Engineer: What surface does the binder cover on this target, the ferrous iron transporter FeoA-like domain-containing protein from Alphaproteobacteria? The binder is a nanobody, and both chains are numbered sequentially.

Target: MNMTTPVSTLREGFKGIVKNIDLEPIMKKRLIELGITPETKLTVVNKQKSGYMIIATENFKLAFDSYIAKHIIVQPIN

Starting nanobody: DVQLVESGGGLVNPGGSLRLSCAASGRTFSRLVMGWFRQAPGKEREFVVAIYPGGDTNDAVSLEGRFTISRDNAKNTVYLQINSLRPEDTAVYYCASVDGARARLVVLPSDYDYWGQGTLVTVSS

The two are predicted to dock like this:
């Protein structure tokens, strides 16, 4: 099944391929500037109790707040 | 409204370590995102690491975890611990800040409102 889910639902150590970014245009443009576009692979490094997640991309390890993490839609990969 | 003063730069041998400090004044320090950038001769300013009010960090993957940021809210100071220094780490290191309430994914120079003057780190043989 090619199910998609917010990146916020993935467990630590799991990866997903970005399929959609359901955020306002300014934030969407922001993520694109950082290299987060459809078909980009993201890795969940860890999840904080505060609701922040550390997500690794090619160039950065980023601290995503829960609002951003709930709106980046990924297809999980094993 | 925020003033930042870096210190701790100097000449170090390869493989050595150095701790930089950035003293902040002005606005409530505990609510700021604090970051470090560096600029090597002939290069553009490059992101090193940043720390949010809650302690979460952004960092550059290419620096291989050799750069650790920490903050002491009681002293209004942020630190950069640099380990396993290499000649390519030679640069002016800049402290920067932005209000944490408005800041998301702050890894570009344009994301930061306030800047220090910089402190020079030179790694020699």
């Amino acid at each position: 099944m090619n199910m998609t889910t917010p990146v916020s639902t993935l467990r630590e150590g799991f990866k997903g391929i970005v399929k959609n970014i359901d955020l306002e245009p300014i934030m969407k443009k922001r993520l694109i500037e950082l290299g987060i576009t459809p078909e980009t692979k993201l890795t969940v490094v860890n999840k904080q109790k505060s609701g922040y997640m550390i997500i690794a991309t090619e160039n950065f390890k980023l601290a995503f707040d829960s609002y951003i993490a709930k709106h980046i839609i990924v297809q999980p990969i094993n | 409204d925020v003033q930042l003063v870096e210190s701790g730069g100097g000449l170090v041998n390869p493989g050595g370590s150095l701790r930089l400090s950035c003293a902040a004044s002005g606005r409530t320090f505990s609510r700021l995102v604090m970051g470090w950038f560096r600029q090597a001769p002939g290069k553009e300013r490059e992101f090193v690491v940043a720390i949010y009010p809650g302690g979460d960090t952004n960092d550059a993957v290419s620096l291989e975890g050799r750069f650790t940021i920490s903050r002491d809210n009681a002293k209004n100071t942020v630190y950069l611990q640099i380990n396993s220094l290499r000649p390519e780490d030679t640069a002016v290191y800049y402290c920067a800040s932005v209000d944490g309430a408005r800041a998301r994914l702050v890894v570009l120079p344009s994301d930061y409102d306030y800047w220090g003057q910089g402190t020079l780190v030179t790694v020699s043989s």

Analyst: It covers a strand and the helices beside it, where charged residues flank a hydrophobic patch. Every structure and effect on binding here is a model's prediction, presumably a reasonable guess, but not a measurement.

The binder's CDR2 and neighboring framework run along the target's Asn59 to Ala63. Its CDR3 lies over the patch, which includes target Leu31, Leu34, Leu62 and Phe64, and forms salt bridges with target Arg30 and Asp65.

Engineer: With that design as the baseline, how does a variant with Thr57Tyr, Asn58Val and Leu108Tyr fare?

Analyst: In CDR2, Thr57 only grazes the target, while Asn58 packs on target Leu62 and hydrogen-bonds to the backbone of Ala63. Leu108, in CDR3, rests on target Arg30 and Leu34. The variant ranks worse and has no reliable pose. Valine cannot make a side-chain hydrogen bond, which may matter, but the three effects cannot be separated.

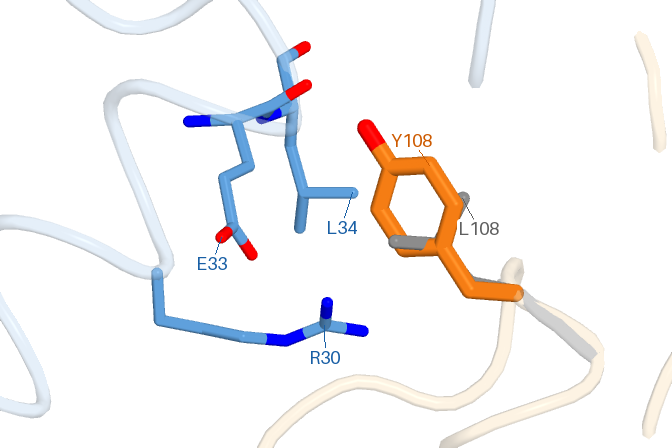
Leu108Tyr overlaid on the baseline pose near target Arg30, Glu33 and Leu34, with the old side chain gray, the new one orange and target residues blue. Only one of the repeated predictions is pictured each time, with dashes for its possible hydrogen bonds; a bond that most other predictions lack is treated as absent in the text.

Engineer: What about Gly54Asn alone?

Analyst: This CDR2 glycine has no steady target contact. Predicted affinity is essentially unchanged, so the baseline stays. The asparagine brushes target Tyr52, while binder Arg104 loses its packing on target Ile68.

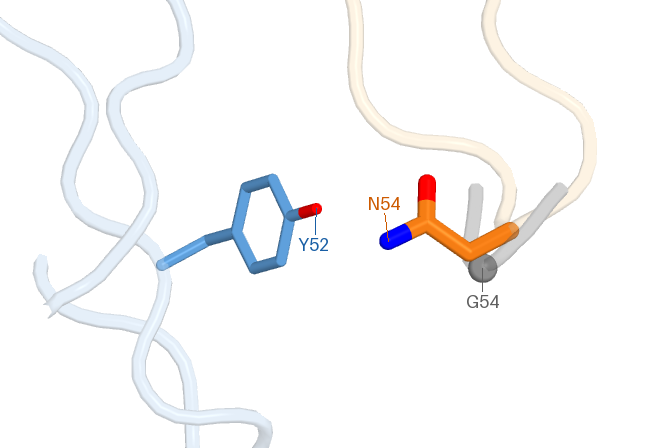
Gly54Asn beside target Tyr52.

Engineer: And Asp56Glu, Leu105Ile and Asp111Asn together?

Analyst: Asp56, in CDR2, packs on target Gln48 and Tyr52. In CDR3, Leu105 sits among target Leu31, Leu34, Leu62, Phe64 and Ile68, its backbone hydrogen-bonded to Arg30, and Asp111 forms the salt bridge with that arginine. The combination is predicted to weaken binding, and its placement is uncertain. Losing the charge or reshaping the leucine could each contribute.

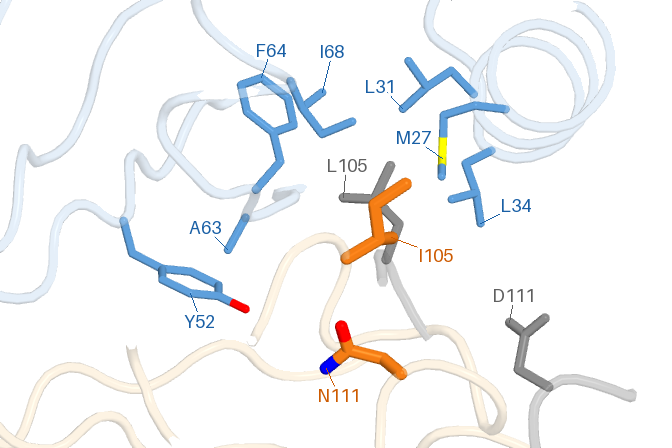
Leu105Ile and Asp111Asn, with target residues including Leu31, Leu34 and Phe64.

Engineer: Suppose Gly54Asn is combined with Asp56Asn and Ser110Gln.

Analyst: Of the old residues, only Asp56 has steady contacts, with target Gln48 and Tyr52. This variant ranks better and becomes the baseline. Asn56 hydrogen-bonds to target Gln48 and packs on Ile54, Asn54 skims target Tyr52, and Gln110 in CDR3 makes no lasting contact. A neutral amide, able to both donate and accept hydrogen bonds, plausibly suits the glutamine, although no variant isolates that mutation.

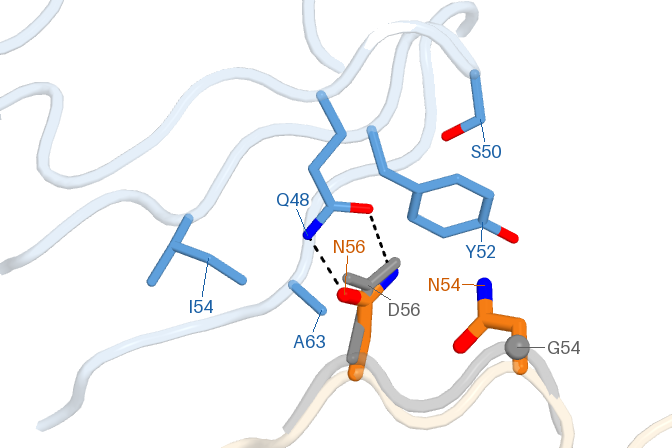
Asp56Asn and Gly54Asn near target Gln48, Tyr52 and Ile54.

Engineer: What does Val106Trp do?

Analyst: Val106, in CDR3, only brushes target Arg30. Predicted affinity decreases sharply, and no dependable pose emerges. The bulky indole may disturb the loop that positions the binder's Leu105 and Val107.

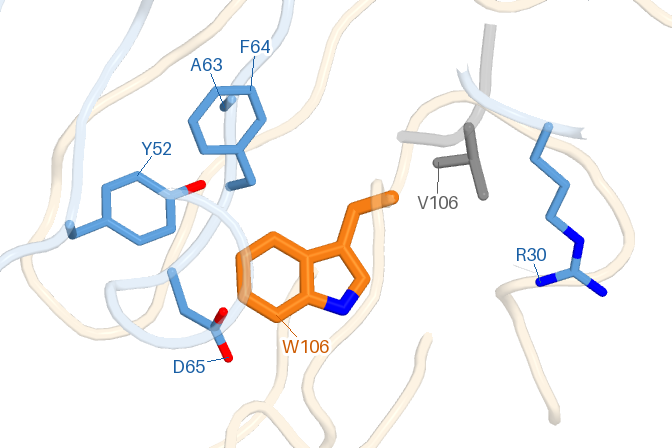
Val106Trp with target residues including Arg30 and Phe64.

Engineer: How about Asn56Gln, Val107Leu and Leu108Arg?

Analyst: Asn56 holds the hydrogen bond to target Gln48, Val107 packs on target Leu34 and Phe60, and Leu108 also touches that leucine. The variant comes out far behind in the prediction, without a trustworthy pose. Arginine may be unwelcome beside a hydrophobic patch and target Arg30, but the two lengthened side chains are also suspects.

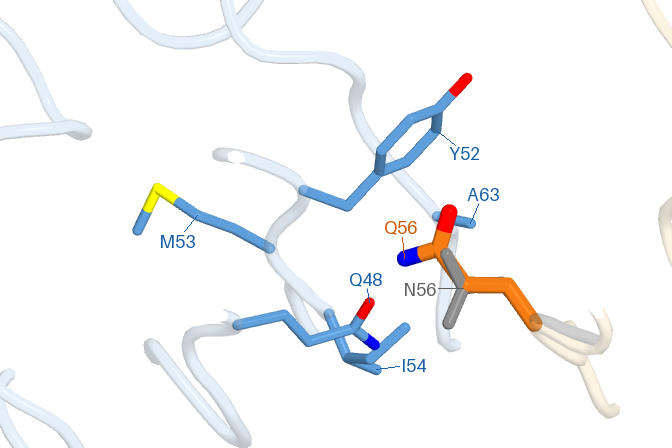
Asn56Gln overlaid on the baseline pose near target Gln48, Tyr52 and Ile54.

Engineer: What happens with just Asn58Glu?

Analyst: Asn58 lies against target Leu62 and bonds to the Ala63 backbone. The mutation is predicted to weaken binding greatly, leaving the pose unresolved. Glutamate is longer, charged and unable to donate a hydrogen bond, so it probably cannot meet the strand as asparagine does.

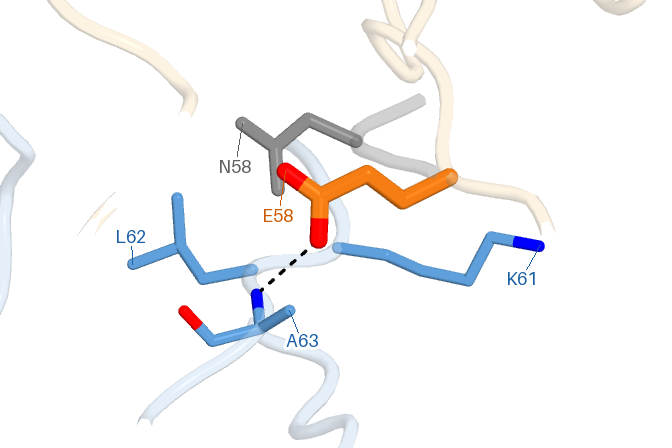
Asn58Glu beside target Lys61, Leu62 and Ala63.

Engineer: Take Asn56Phe, Thr57Asn and Leu105Met as a set.

Analyst: Asn56 bonds to target Gln48, Thr57 lightly touches the strand, and Leu105 fills the hydrophobic patch. This set ranks far worse, with no credible placement. Phenylalanine gives up the hydrogen bond and flexible methionine may fit the patch less snugly, though neither is tested alone.

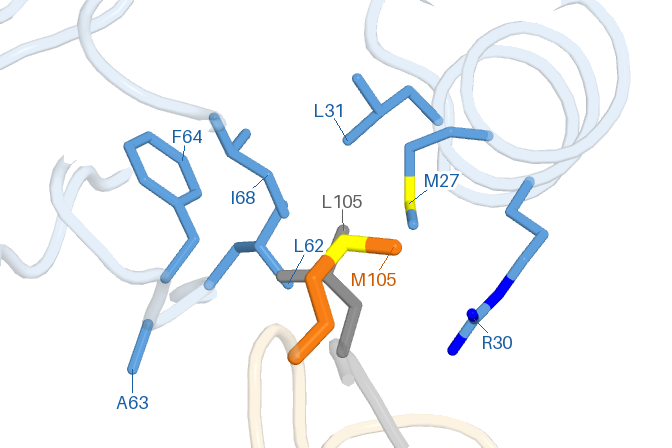
Leu105Met with target residues including Leu31, Leu62 and Phe64.

Engineer: And Asn54Arg, Asn56Ser and Val106Trp?

Analyst: Asn54 grazes target Tyr52, Asn56 contacts target Gln48 and Ile54, and Val106 grazes target Arg30. Predicted affinity decreases steeply, and the pose is uncertain. The tryptophan is heavily penalized by itself, so this says little about the other two.

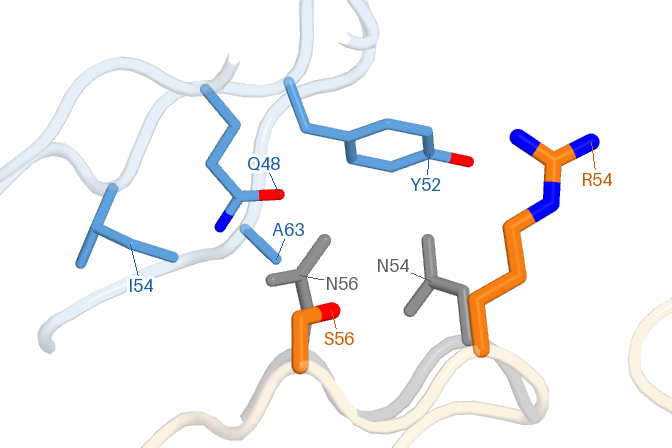
Asn56Ser and Asn54Arg overlaid on the baseline pose near target Gln48, Tyr52 and Ile54.

Engineer: What does Asp59Thr change?

Analyst: Asp59, in CDR2, pairs backbone to backbone with target Lys61. The mutation is predicted to strengthen binding and joins the baseline. Thr59 keeps the hydrogen bond, and the binder's framework Glu64 gains packing and a salt bridge with that lysine. Threonine favors strand geometry, and removing the aspartate may free the lysine to pair with the glutamate.

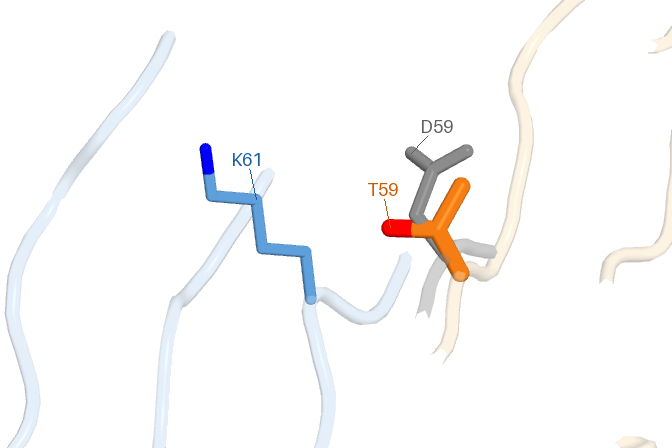
Asp59Thr beside target Lys61.

Engineer: How do Tyr52Asp, Ala101Phe and Arg104Thr fare?

Analyst: The binder's Tyr52, in CDR2, packs on target Ala63, and Ala101 in CDR3 has no steady partner. Arg104 lies along target Met27, Tyr67 and Ile68 and forms a salt bridge with Asp65. The variant ranks far worse and lacks a reliable pose. Threonine has neither arginine's reach nor its charge, one possible cause among three.

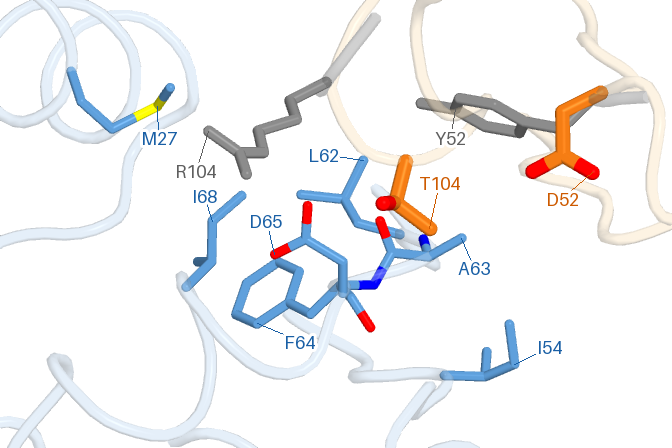
Arg104Thr and Tyr52Asp overlaid on the baseline pose near target Met27, Ala63 and Asp65.

Engineer: What about Asn56His by itself?

Analyst: Asn56 bonds to target Gln48 and packs on Ile54. Histidine comes out behind in the prediction. It packs on target Gln48, Tyr52 and Ala63 but lacks the hydrogen bond, and the binder's own Tyr52 loses its packing on target Ala63. The ring's contacts apparently do not repay those losses.

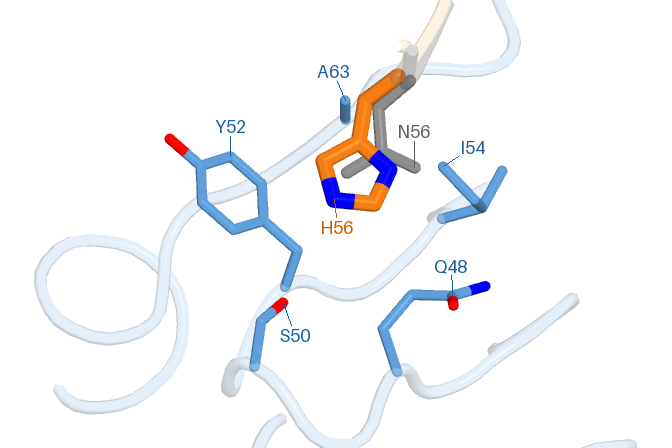
Asn56His near target Gln48, Tyr52 and Ala63.

Engineer: Consider Asn56Ser, Thr59Gln and Leu105Trp.

Analyst: The old residues supply the bond to target Gln48, the backbone pairing with target Lys61 and the packing in the hydrophobic patch, respectively. Together the mutations are predicted to weaken binding severely, and no clear pose forms. Tryptophan may be too large for the patch, but all three sites change at once.

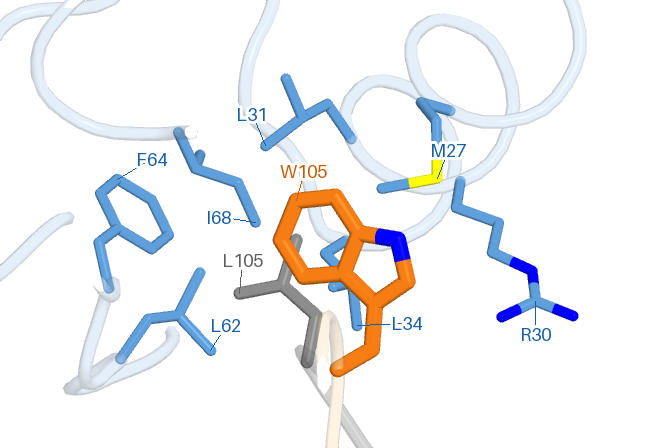
Leu105Trp with target residues including Leu31, Leu34 and Phe64.

Engineer: What if CDR3 takes Arg104Tyr, Leu105Tyr and Val107Ala?

Analyst: Arg104 pairs with target Asp65, Leu105 occupies the patch, and Val107 touches target Leu34. The result ranks far worse, with its placement in doubt. Removing a charge, adding a polar ring and trimming a hydrophobic side chain probably disrupt much of the loop's fit.

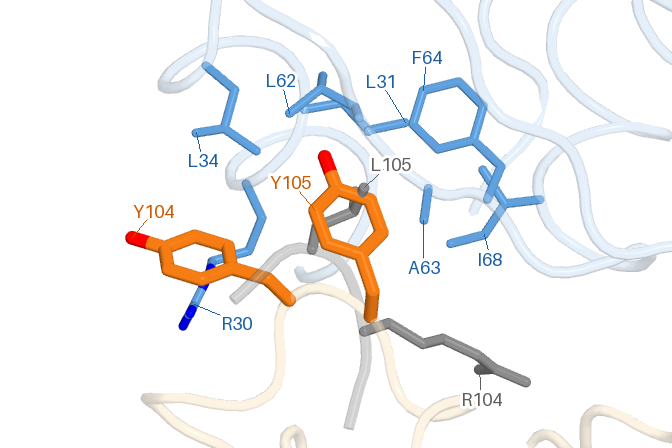
Leu105Tyr and Arg104Tyr with target residues including Leu31, Phe64 and Ile68.

Engineer: And in CDR2, Asn54Gly, Asn58Gly and Thr59Ile?

Analyst: Asn54 skims target Tyr52, Asn58 bonds to the target's Ala63 backbone, and Thr59 pairs with target Lys61. Predicted affinity decreases greatly, with no dependable pose. Glycine and asparagine rank alike at 54 in the starting design, so suspicion falls more on the lost Asn58 side chain or the new isoleucine.

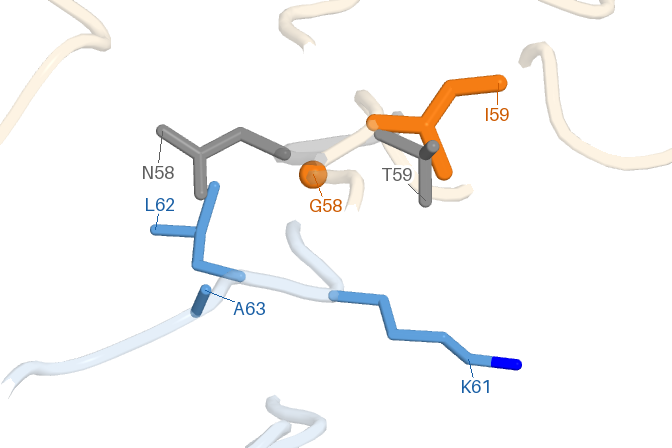
Thr59Ile and Asn58Gly beside target Lys61, Leu62 and Ala63.

Engineer: How about Thr57Val, Leu105Phe and Leu108Tyr?

Analyst: Thr57 grazes the strand, Leu105 is set into the patch, and Leu108 now only brushes target Arg30, Glu33 and Leu34. This variant comes out well behind in the prediction, its pose unsettled. Two added rings might crowd the target's helix, though the individual effects are unknown.

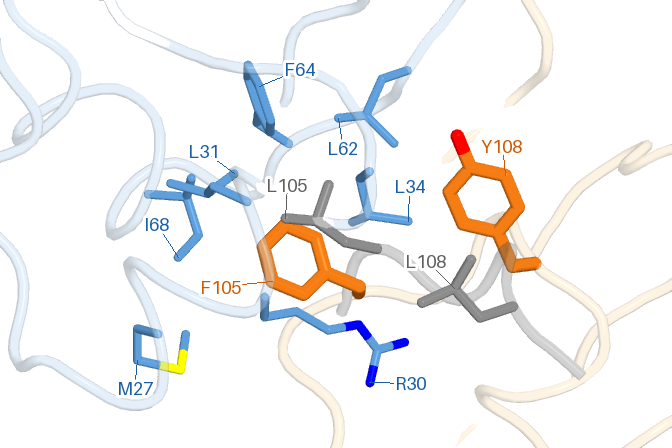
Leu105Phe and Leu108Tyr with target residues including Arg30, Leu34 and Phe64.

Engineer: What does Asn58Arg do?

Analyst: Asn58 still packs on target Leu62 and bonds to the Ala63 backbone. Arginine ranks far worse and yields no reliable pose. Since both charges fare badly here, the site probably needs asparagine's short, neutral amide.

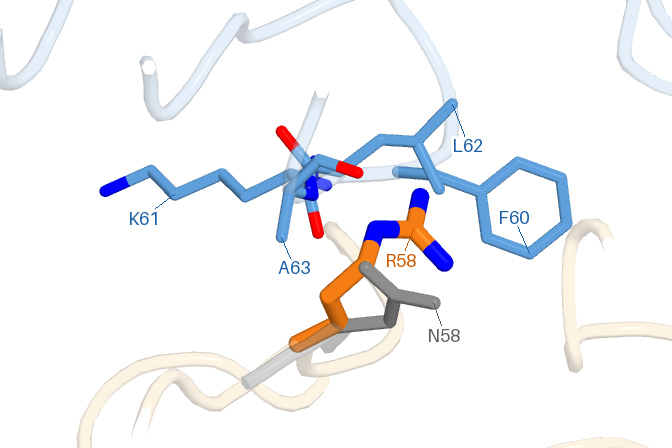
Asn58Arg overlaid on the baseline pose beside target Phe60 to Ala63.

Engineer: And Ala103Ser?

Analyst: Ala103, in CDR3, has no steady target contact. Predicted affinity increases greatly, making this the baseline. The serine has no steady contact either. Binder Asn56 gains packing on target Ala63, while Leu105 loses it on target Ile68. These shifts do not explain the gain; an effect on loop shape is only a guess.

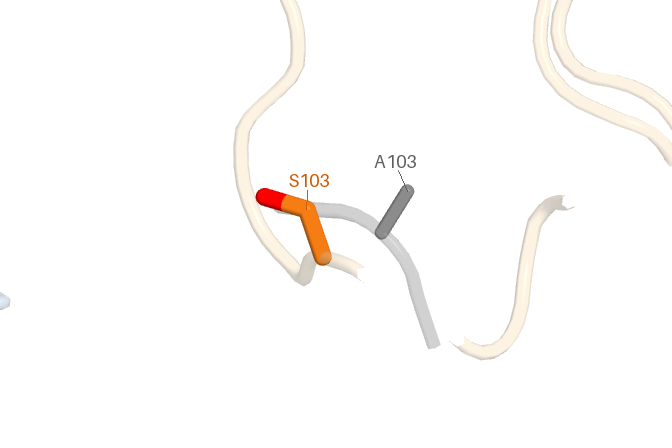
Ala103Ser, with no target residue close enough to be drawn.

Engineer: What about the binder's Tyr52Val?

Analyst: That tyrosine now just grazes target Ala63. The mutation is predicted to weaken binding substantially, and the pose becomes uncertain. So light a contact hardly accounts for this, and the ring may instead support the binder's own loops.

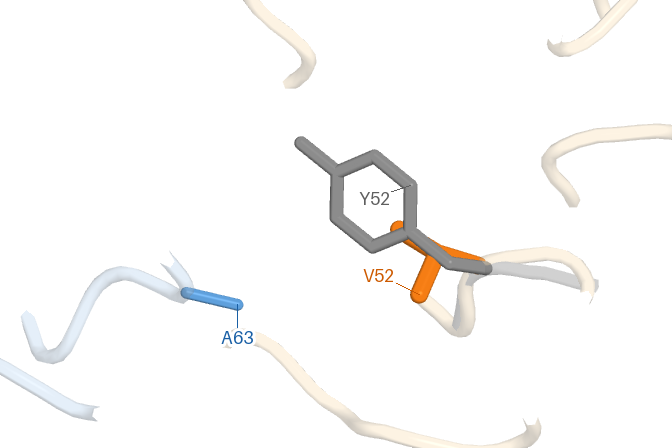
Tyr52Val overlaid on the baseline pose near target Ala63.

Engineer: Which design is best overall?

Analyst: The one carrying Gly54Asn, Asp56Asn, Asp59Thr, Ala103Ser and Ser110Gln. It ranks far better than the start, and its interface is predicted with confidence.

Final nanobody: DVQLVESGGGLVNPGGSLRLSCAASGRTFSRLVMGWFRQAPGKEREFVVAIYPNGNTNTAVSLEGRFTISRDNAKNTVYLQINSLRPEDTAVYYCASVDGARSRLVVLPQDYDYWGQGTLVTVSS

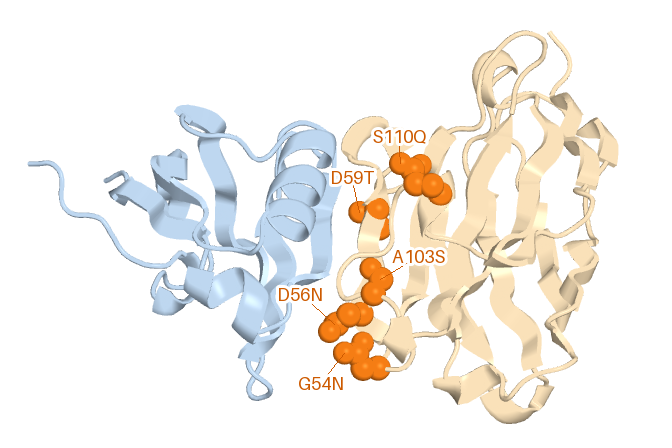
The whole final complex, with the target pale blue, the binder pale orange and side chains that differ from the start as orange spheres.

Engineer: So what does this target want from a binder?

Analyst: Along the strand, the predictions favor compact, neutral polar side chains: Asn56 bonding to target Gln48, Asn58 to the target's Ala63 backbone, and Thr59 pairing backbones with target Lys61. The framework adds Phe47 and Val61 against target Phe60, and Glu64 opposite the lysine.

On the hydrophobic patch, they favor the binder's aliphatic Leu105, Val107 and Leu108, flanked by Arg104 opposite target Asp65 and Asp111 opposite target Arg30. Mutations at those positions appear only in combinations, so each one's importance is inferred. Serine at binder position 103 is favored despite having no steady contact.

In the binder, the predictions argue against glutamate or arginine at 58, histidine at 56, tryptophan at 106 and shrinking Tyr52 to valine. Every variant replacing Leu105 also ranks worse, so leucine remains the safest choice there.